The target is a type III secretion protein from Burkholderiales.

Target sequence: MSSNQNPVLQSLRSLTKKFDASTDGIADFQRRQTNGEQPDPEEFTRLLSQQSVTHSAMNAQFSLLQKPLKTVLNETR

Starting nanobody, numbered sequentially along its chain: QVQLQESGGGLVQAGGSLRLSCAVSGITVSSNFMYWYRQAPGKQRELVAIILSSGVTLYADSAKGRFTISRDNTKNTVYLQMDNLKPEDTAVYYCNASSGSAHYWGQGTQVTVSS

Predicted complex (target, then binder):
């Protein structure tokens, strides 16, 4: 099984994109504040929460990668 | 052409530290997932740590609190700092990268921890 078809790695790639999006959103929020805009503070809270949840999901996916690949023994594909 | 080359392995007493390096060419370490694996004699190769392209780091339970994966994007190099080493950490350590559908492996560096 190729690494790109591994569902755990596919999930980690998707989570990485979500993490990067939250990081970009946080940086953009801070730039708007520094520029004198008054962005909605609830937007900041949502971005931080999204980042925290995404990081927790990344840890969960990594735990699946640590486990021996049971079927394979079996898994020559 | 993608190449990964590990260095920094050696013999160290239990409780000691080592820093492994993985020099990478042909792909960018900050744009890909970079991995450290290890394989002890007679055992299956096991995942030790990942640094995701975002910079997020994740660790196997056996490594948490003792090992730190990091990267230097200007040198295109990945590191594994290993502290408080134990004899059971004795293994060949491999750097690995996934880029697209391909996986690339280094040749490995031997780490031997004496009691």
């Amino acid at each position: 099984m190729s690494s790109n078809q591994n569902p755990v790695l596919q999930s980690l790639r998707s989570l990485t994109k979500k993490f990067d999006a939250s990081t970009d959103g946080i940086a953009d929020f801070q730039r708007r504040q520094t520029n004198g805009e008054q962005p909605d503070p609830e937007e900041f809270t949502r971005l931080l929460s999204q980042q925290s949840v995404t990081h927790s999901a990344m840890n969960a996916q990594f735990s699946l990668l640590q486990k021996p690949l049971k079927t394979v023994l079996n898994e020559t594909r | 052409q993608v190449q990964l080359q590990e260095s920094g392995g050696g013999l160290v007493q239990a409780g000691g530290s080592l820093r492994l390096s993985c020099a990478v060419s042909g792909i960018t370490v900050s744009s890909n997932f970079m991995y450290w694996y290890r394989q002890a004699p007679g055992k299956q190769r096991e995942l030790v740590a990942i640094i995701l392209s975002s910079g997020v780091t994740l660790y196997a339970d056996s490594a948490k609190g003792r090992f730190t994966i990091s990267r230097d994007n200007t040198k295109n190099t990945v590191y594994l700092q290993m502290d408080n080493l134990k004899p059971e950490d004795t293994a060949v350590y491999y750097c690995n990268a996934s880029s697209g559908s391909a996986h690339y492996w280094g040749q490995g560096t031997q780490v031997t921890v004496s009691s």

All structures and binding changes described here were predicted by computation, and none was measured.

## Step 1: V56R + G100N

In the starting design, which served as the first reference, V56 of CDR2 rested against target F19 and M58, while G100 of CDR3 only grazed target S3 and R13. Together the mutations greatly reduced predicted binding, and the variant could not be placed reliably on the target. A long, charged arginine may have been a poor match for valine's hydrophobic neighbors, though the loss of glycine's flexibility could also have mattered.

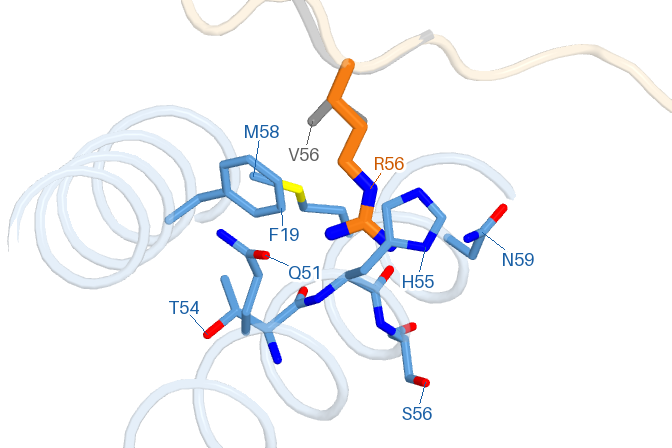
V56R laid onto the earlier design's pose, with the old side chain in gray, the new one in orange and target residues, including F19, H55 and M58, in blue. Dashes in these pictures mark polar contacts in a single prediction; some don't hold up in repeat predictions, and the text doesn't count them.

## Step 2: L58Y

The binder's L58, in CDR2, lay against target M58, N59 and F62. Tyrosine here was expected to hurt badly, and no dependable model of the complex emerged. The mutation added both an aromatic ring and a hydroxyl to a largely nonpolar contact, and this step alone could not distinguish their effects.

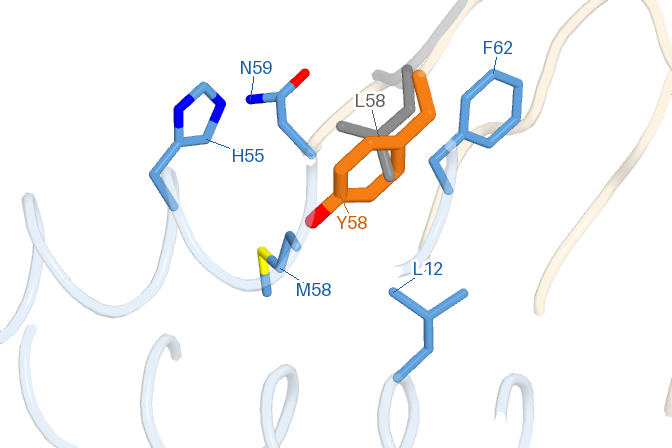
L58Y superimposed on the earlier design's pose, beside target H55, M58, N59 and F62.

## Step 3: V56I + H103R

One mutation added a carbon to V56, the binder's contact with target F19 and M58. The other replaced H103 of CDR3, which just brushed target L9. Predicted binding was sharply reduced, with no well-defined binding geometry. Even isoleucine might have crowded position 56, or arginine might have been unwelcome in a loop near the positively charged target R13.

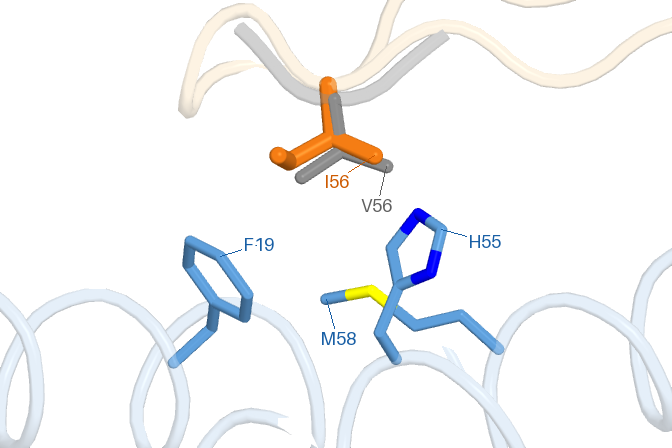
V56I with target F19, H55 and M58.

## Step 4: L52I + V56H

Both mutations fell in CDR2, where L52 leaned on target M58 and V56 met target F19 and M58. The pair was expected to hurt severely. Without a trustworthy complex the cause stayed uncertain, but moving the branch point at 52 and adding a polar ring at 56 could each have disturbed the hydrophobic fit around the methionine.

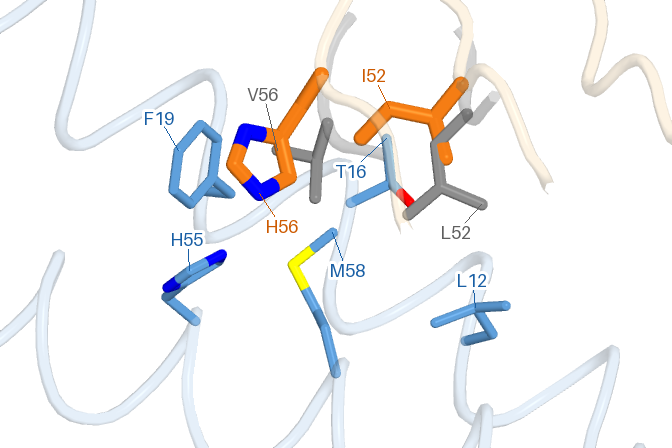
L52I + V56H with target T16, F19, H55 and M58.

## Step 5: S98D

S98, in CDR3, made only marginal contact with target R13. Replacing it with aspartate improved predicted binding, and this variant became the reference.

D98 formed a salt bridge with target R13, along with a hydrogen bond to it involving the backbone. The likely explanation was charge complementarity: a short, neutral side chain already near the arginine became a carboxylate able to pair with it. As the only mutation, S98D could take the credit.

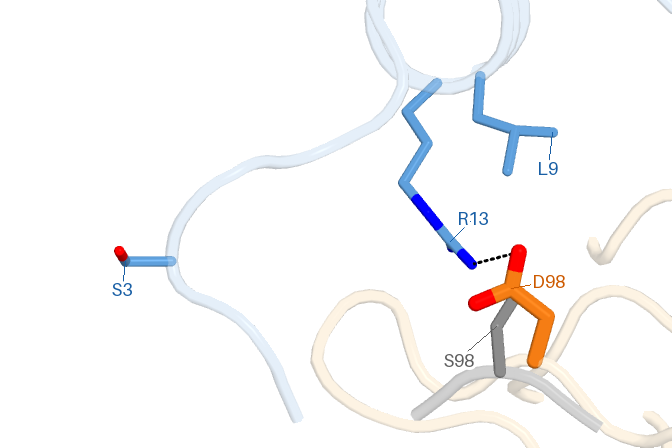
S98D with target S3, L9 and R13.

## Step 6: L58Y

With D98 now in place, tyrosine again replaced the CDR2 leucine that contacted target M58, N59 and F62. Predicted binding was once more greatly reduced, and the binder's placement was unresolved. The aspartate in CDR3 apparently could not offset the cost of tyrosine here.

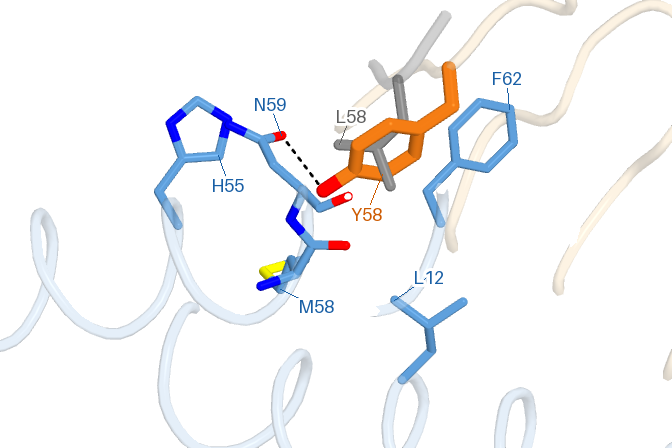
L58Y with target H55, M58, N59 and F62.

## Step 7: L58F + Y59N

This step changed L58, still against target M58, N59 and F62, and its CDR2 neighbor Y59, which skimmed target F62 and Q66. The combination was expected to help, and both mutations entered the reference.

F58 kept all of leucine's partners and also reached target H55, whereas the binder's N59 stayed as peripheral as the tyrosine had been. A broader nonpolar ring covering more of the target helix was a plausible source of the gain, although neither mutation was tested alone.

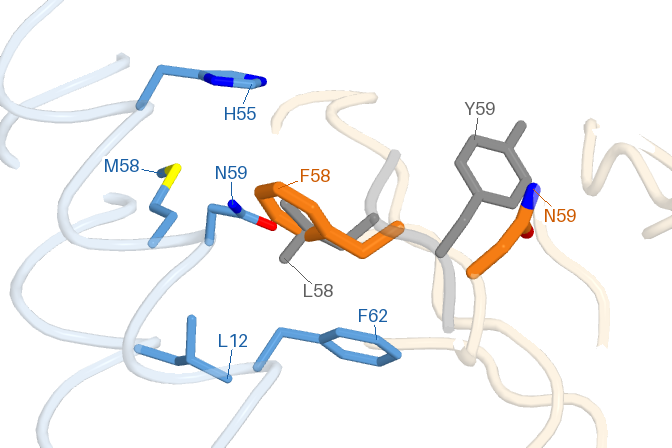
L58F + Y59N with target H55, M58, N59 and F62.

## Step 8: F58Y

The binder's F58 spanned target H55, M58, N59 and F62, and this mutation added just a hydroxyl to its ring. Predicted binding was strongly reduced.

Y58 hydrogen-bonded to target N59 and still lay against N59 and F62, but gave up H55 and M58. Elsewhere, binder L52 lost its packing with target M58, and G100 lost a hydrogen bond to target N4. Accommodating the hydroxyl probably shifted the interface at a cost that one new bond could not repay, consistent with both earlier tyrosine results.

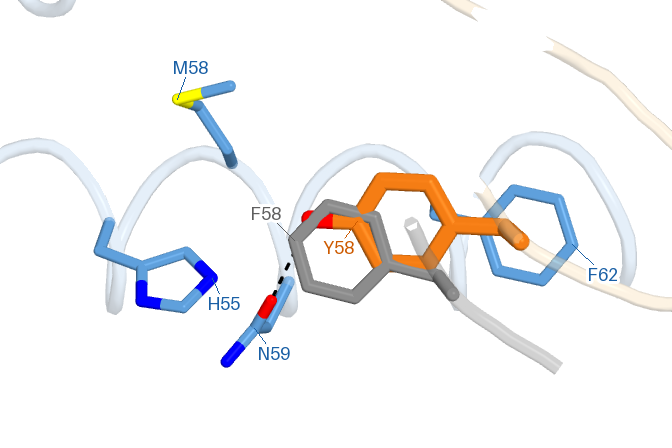
F58Y with target H55, M58, N59 and F62.

## Step 9: N59T + H103Y

The binder's N59 lay at the fringe of target F62 and Q66, and in this reference H103 rested on target S2. Predicted binding improved, and both mutations were carried forward.

Y103 contacted target S2 and S3, while T59 retained only a glancing contact with target F62. The larger ring may have supported the target's N-terminal loop better. The contacts suggested no benefit from threonine, but one could not be excluded.

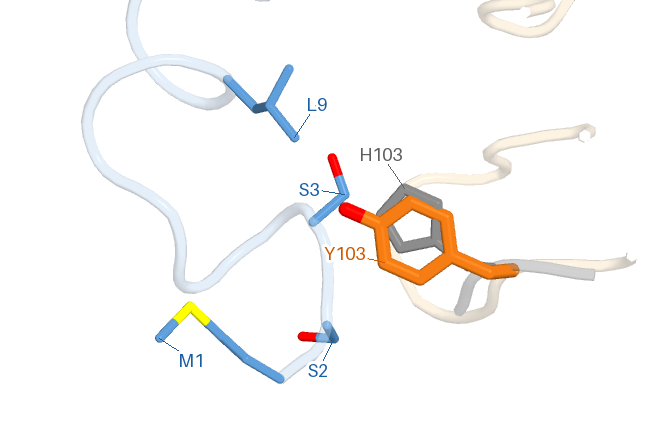
H103Y with target M1, S2, S3 and L9.

## Step 10: F58L + G100I

F58 covered target H55, M58, N59 and F62, while G100 now made main-chain hydrogen bonds with target S3 and N4. Changing the two was expected to hurt considerably.

L58 no longer reached target H55. I100 kept backbone bonds to target S3 and N4 and added contacts with S2 and R13, and binder Y103 picked up target M1. Those additions did not explain the result. Loss of the aromatic ring, or strain from a branched residue replacing glycine, may have outweighed them.

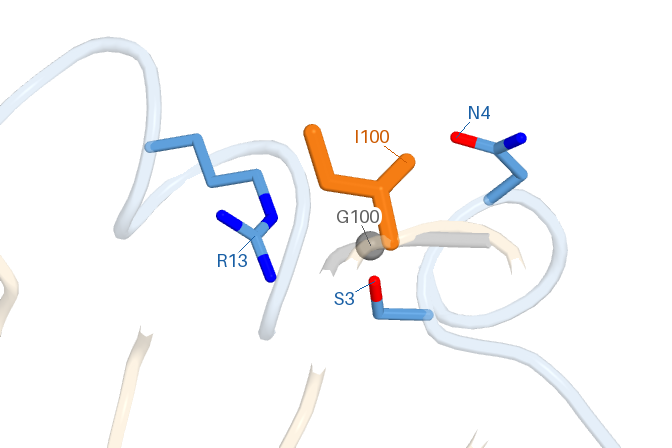
G100I with target S3, N4 and R13.

## Step 11: F58I + G100D

The same binder positions changed again: F58, against target H55, M58, N59 and F62, and G100, bonded to the backbone of target S3 and N4. The result was a large reduction in predicted binding.

I58 lacked the contact with target H55. D100 formed a salt bridge to target R13 and kept a bond to N4, but the backbone-to-backbone pairing disappeared. Despite some new contacts elsewhere, binder D98 and D61 lost backbone hydrogen bonds to target R13 and Q66, respectively. A second carboxylate may have competed for the arginine, although F58I could also have been responsible.

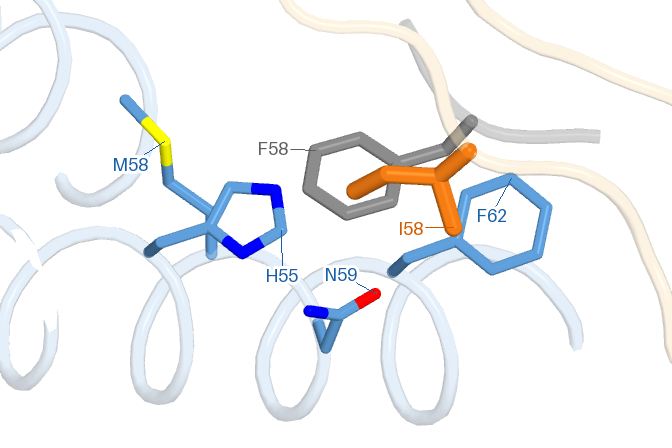
F58I with target H55, M58, N59 and F62.

## Step 12: D98Y

D98 held target R13 through a salt bridge and a backbone hydrogen bond, and also bonded to target S3. With tyrosine in its place, predicted binding was drastically reduced and no convincing complex was obtained. Removing the charge while adding bulk probably undid this CDR3 anchor, in keeping with step 5.

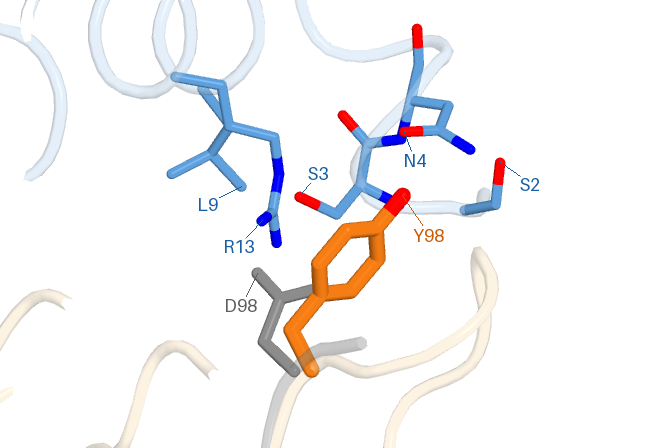
D98Y overlaid on the earlier design's pose, near target S3, L9 and R13.

## Step 13: Y35H + L52E

Y35 of CDR1 lightly touched target L9 and L65, and L52 of CDR2 sat against target M58. These mutations were expected to hurt substantially, and they left the binding orientation uncertain. Burying glutamate beside a methionine would be costly, which made L52E a reasonable suspect, but Y35 might also have supported the nanobody's own binding surface.

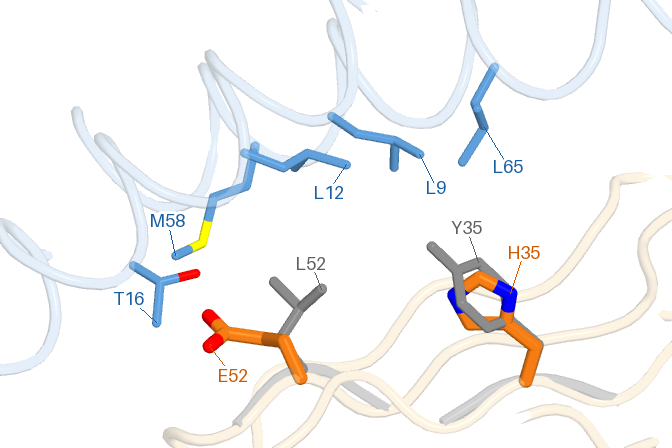
Y35H + L52E laid onto the earlier design's pose, with target L9, L12, M58 and L65.

## Step 14: F33G + S53R

F33 of CDR1 lay across target L12 and R13, whereas S53 of CDR2 scarcely reached target T16. Predicted binding was heavily reduced, and the binder adopted a different pose.

G33 made no consistent contact, while R53 formed salt bridges with target D20 and D24. The phenyl ring may have been needed to hold the original arrangement, or the arginine may have drawn the binder toward the acidic residues.

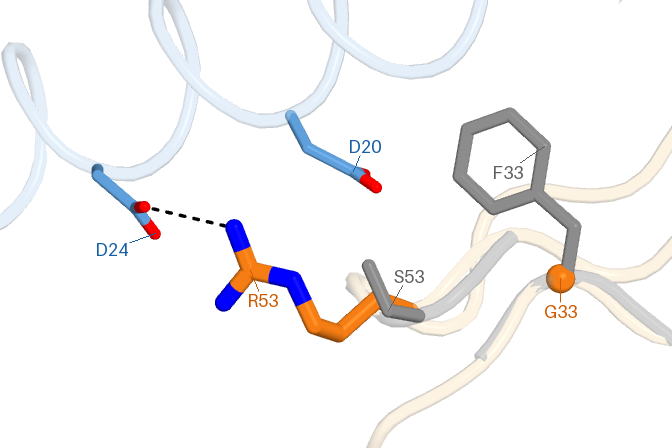
F33G + S53R with target D20 and D24, the old binder laid onto the new pose.

## Step 15: F58I + G100P

Isoleucine replaced the binder's F58 at target H55, M58, N59 and F62, and proline replaced the glycine paired with target S3 and N4. This reduced predicted binding by a wide margin.

I58 again missed target H55, and P100 only brushed target S2, S3 and N4. Binder D61 and D98 lost their backbone bonds, and Y103 lost target S3. Proline has no amide hydrogen and restricts the backbone, so it plausibly broke the loop pairing, though its effect could not be separated from that of F58I.

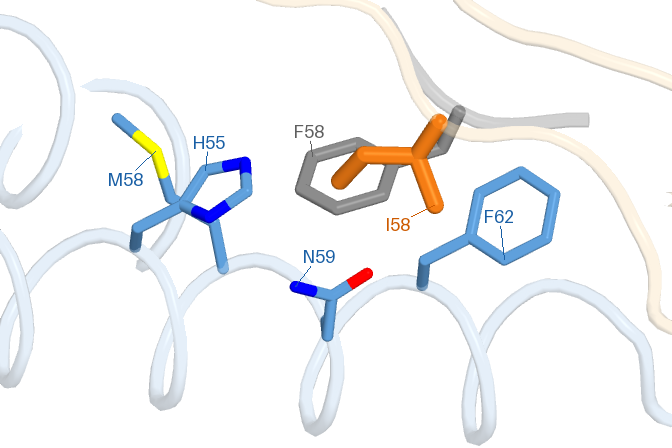
F58I beside target H55, M58, N59 and F62.

## Step 16: F33I + S53D

This step altered F33, the binder's contact with target L12 and R13, and S53, at the edge of target T16. The changes were expected to hurt a great deal.

I33 kept target R13 but lost L12, and D53 made a salt bridge to R13. Binder L52 moved from target M58 to T16, F58 lost target H55, and D98 lost its backbone bond to target R13 while gaining contacts with S3. Reduced packing at 33, a new pull on the arginine, or both may have displaced CDR2.

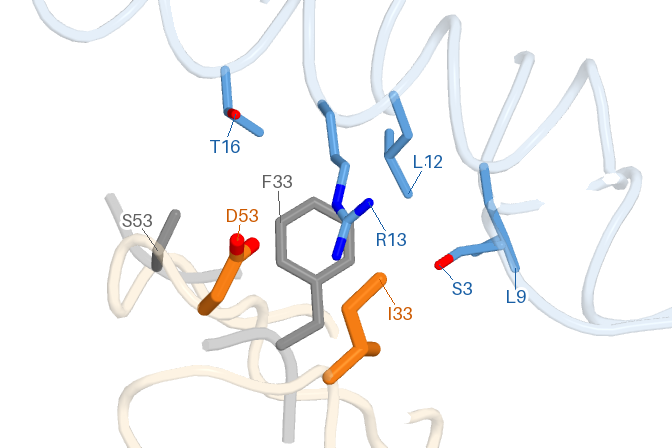
F33I + S53D with target S3, L12, R13 and T16.

## Step 17: S101D

In the reference, S101 of CDR3 had only faint contact with target S2 and N4. Aspartate left predicted binding essentially unchanged and was not kept. D101 gained a hydrogen bond to target N4, but at the rim of the interface this may merely have replaced a bond to water.

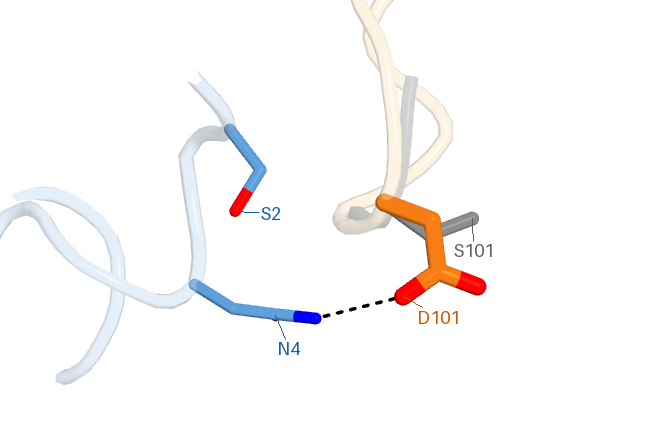
S101D with target S2 and N4.

## The final design and what the predictions favored

The best design was the reference set in step 9, carrying L58F + Y59T + S98D + H103Y. Its predicted binding was greatly improved over the start, and its interface was modelled with confidence.

Final sequence: QVQLQESGGGLVQAGGSLRLSCAVSGITVSSNFMYWYRQAPGKQRELVAIILSSGVTFTADSAKGRFTISRDNTKNTVYLQMDNLKPEDTAVYYCNADSGSAYYWGQGTQVTVSS

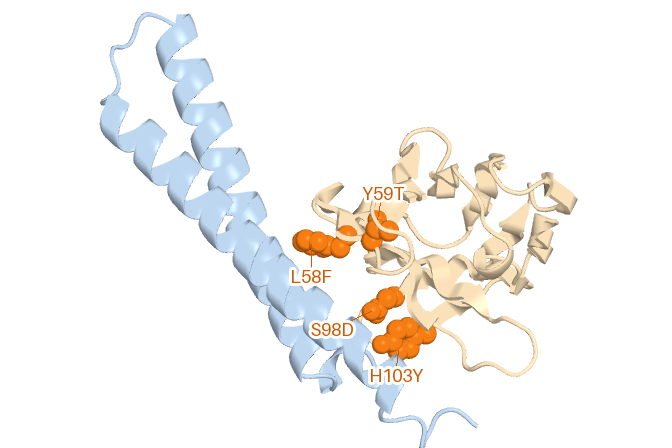
The whole final complex, with the target in pale blue, the binder in pale orange and the side chains that differ from the start as orange spheres.

The predictions favored a nonpolar binder surface against the target's helices. F33 covered target L12 and R13, L47 and I50 met target F62, L52 and V56 gathered around target M58, and F58 spanned target H55, M58, N59 and F62. Position 58 appeared to suit an aromatic ring without a hydroxyl, although phenylalanine was only compared with leucine and isoleucine alongside other mutations. Framework D61 added a backbone hydrogen bond to target Q66.

In CDR3, the favored combination was aspartate at 98 to pair with target R13, glycine at 100 for backbone bonds with target S3 and N4, and tyrosine at 103 against target S2 and S3. Of these, D98 had the most direct support.

The clearest things to avoid were tyrosines at binder positions 58 and 98. The paired mutations also argued, less directly, against shrinking F33, replacing G100, or putting polar or charged residues at 52 and 56, where even variants carrying isoleucine fared poorly. Extra salt bridges and hydrogen bonds were not expected to help when they came at the expense of the existing packing.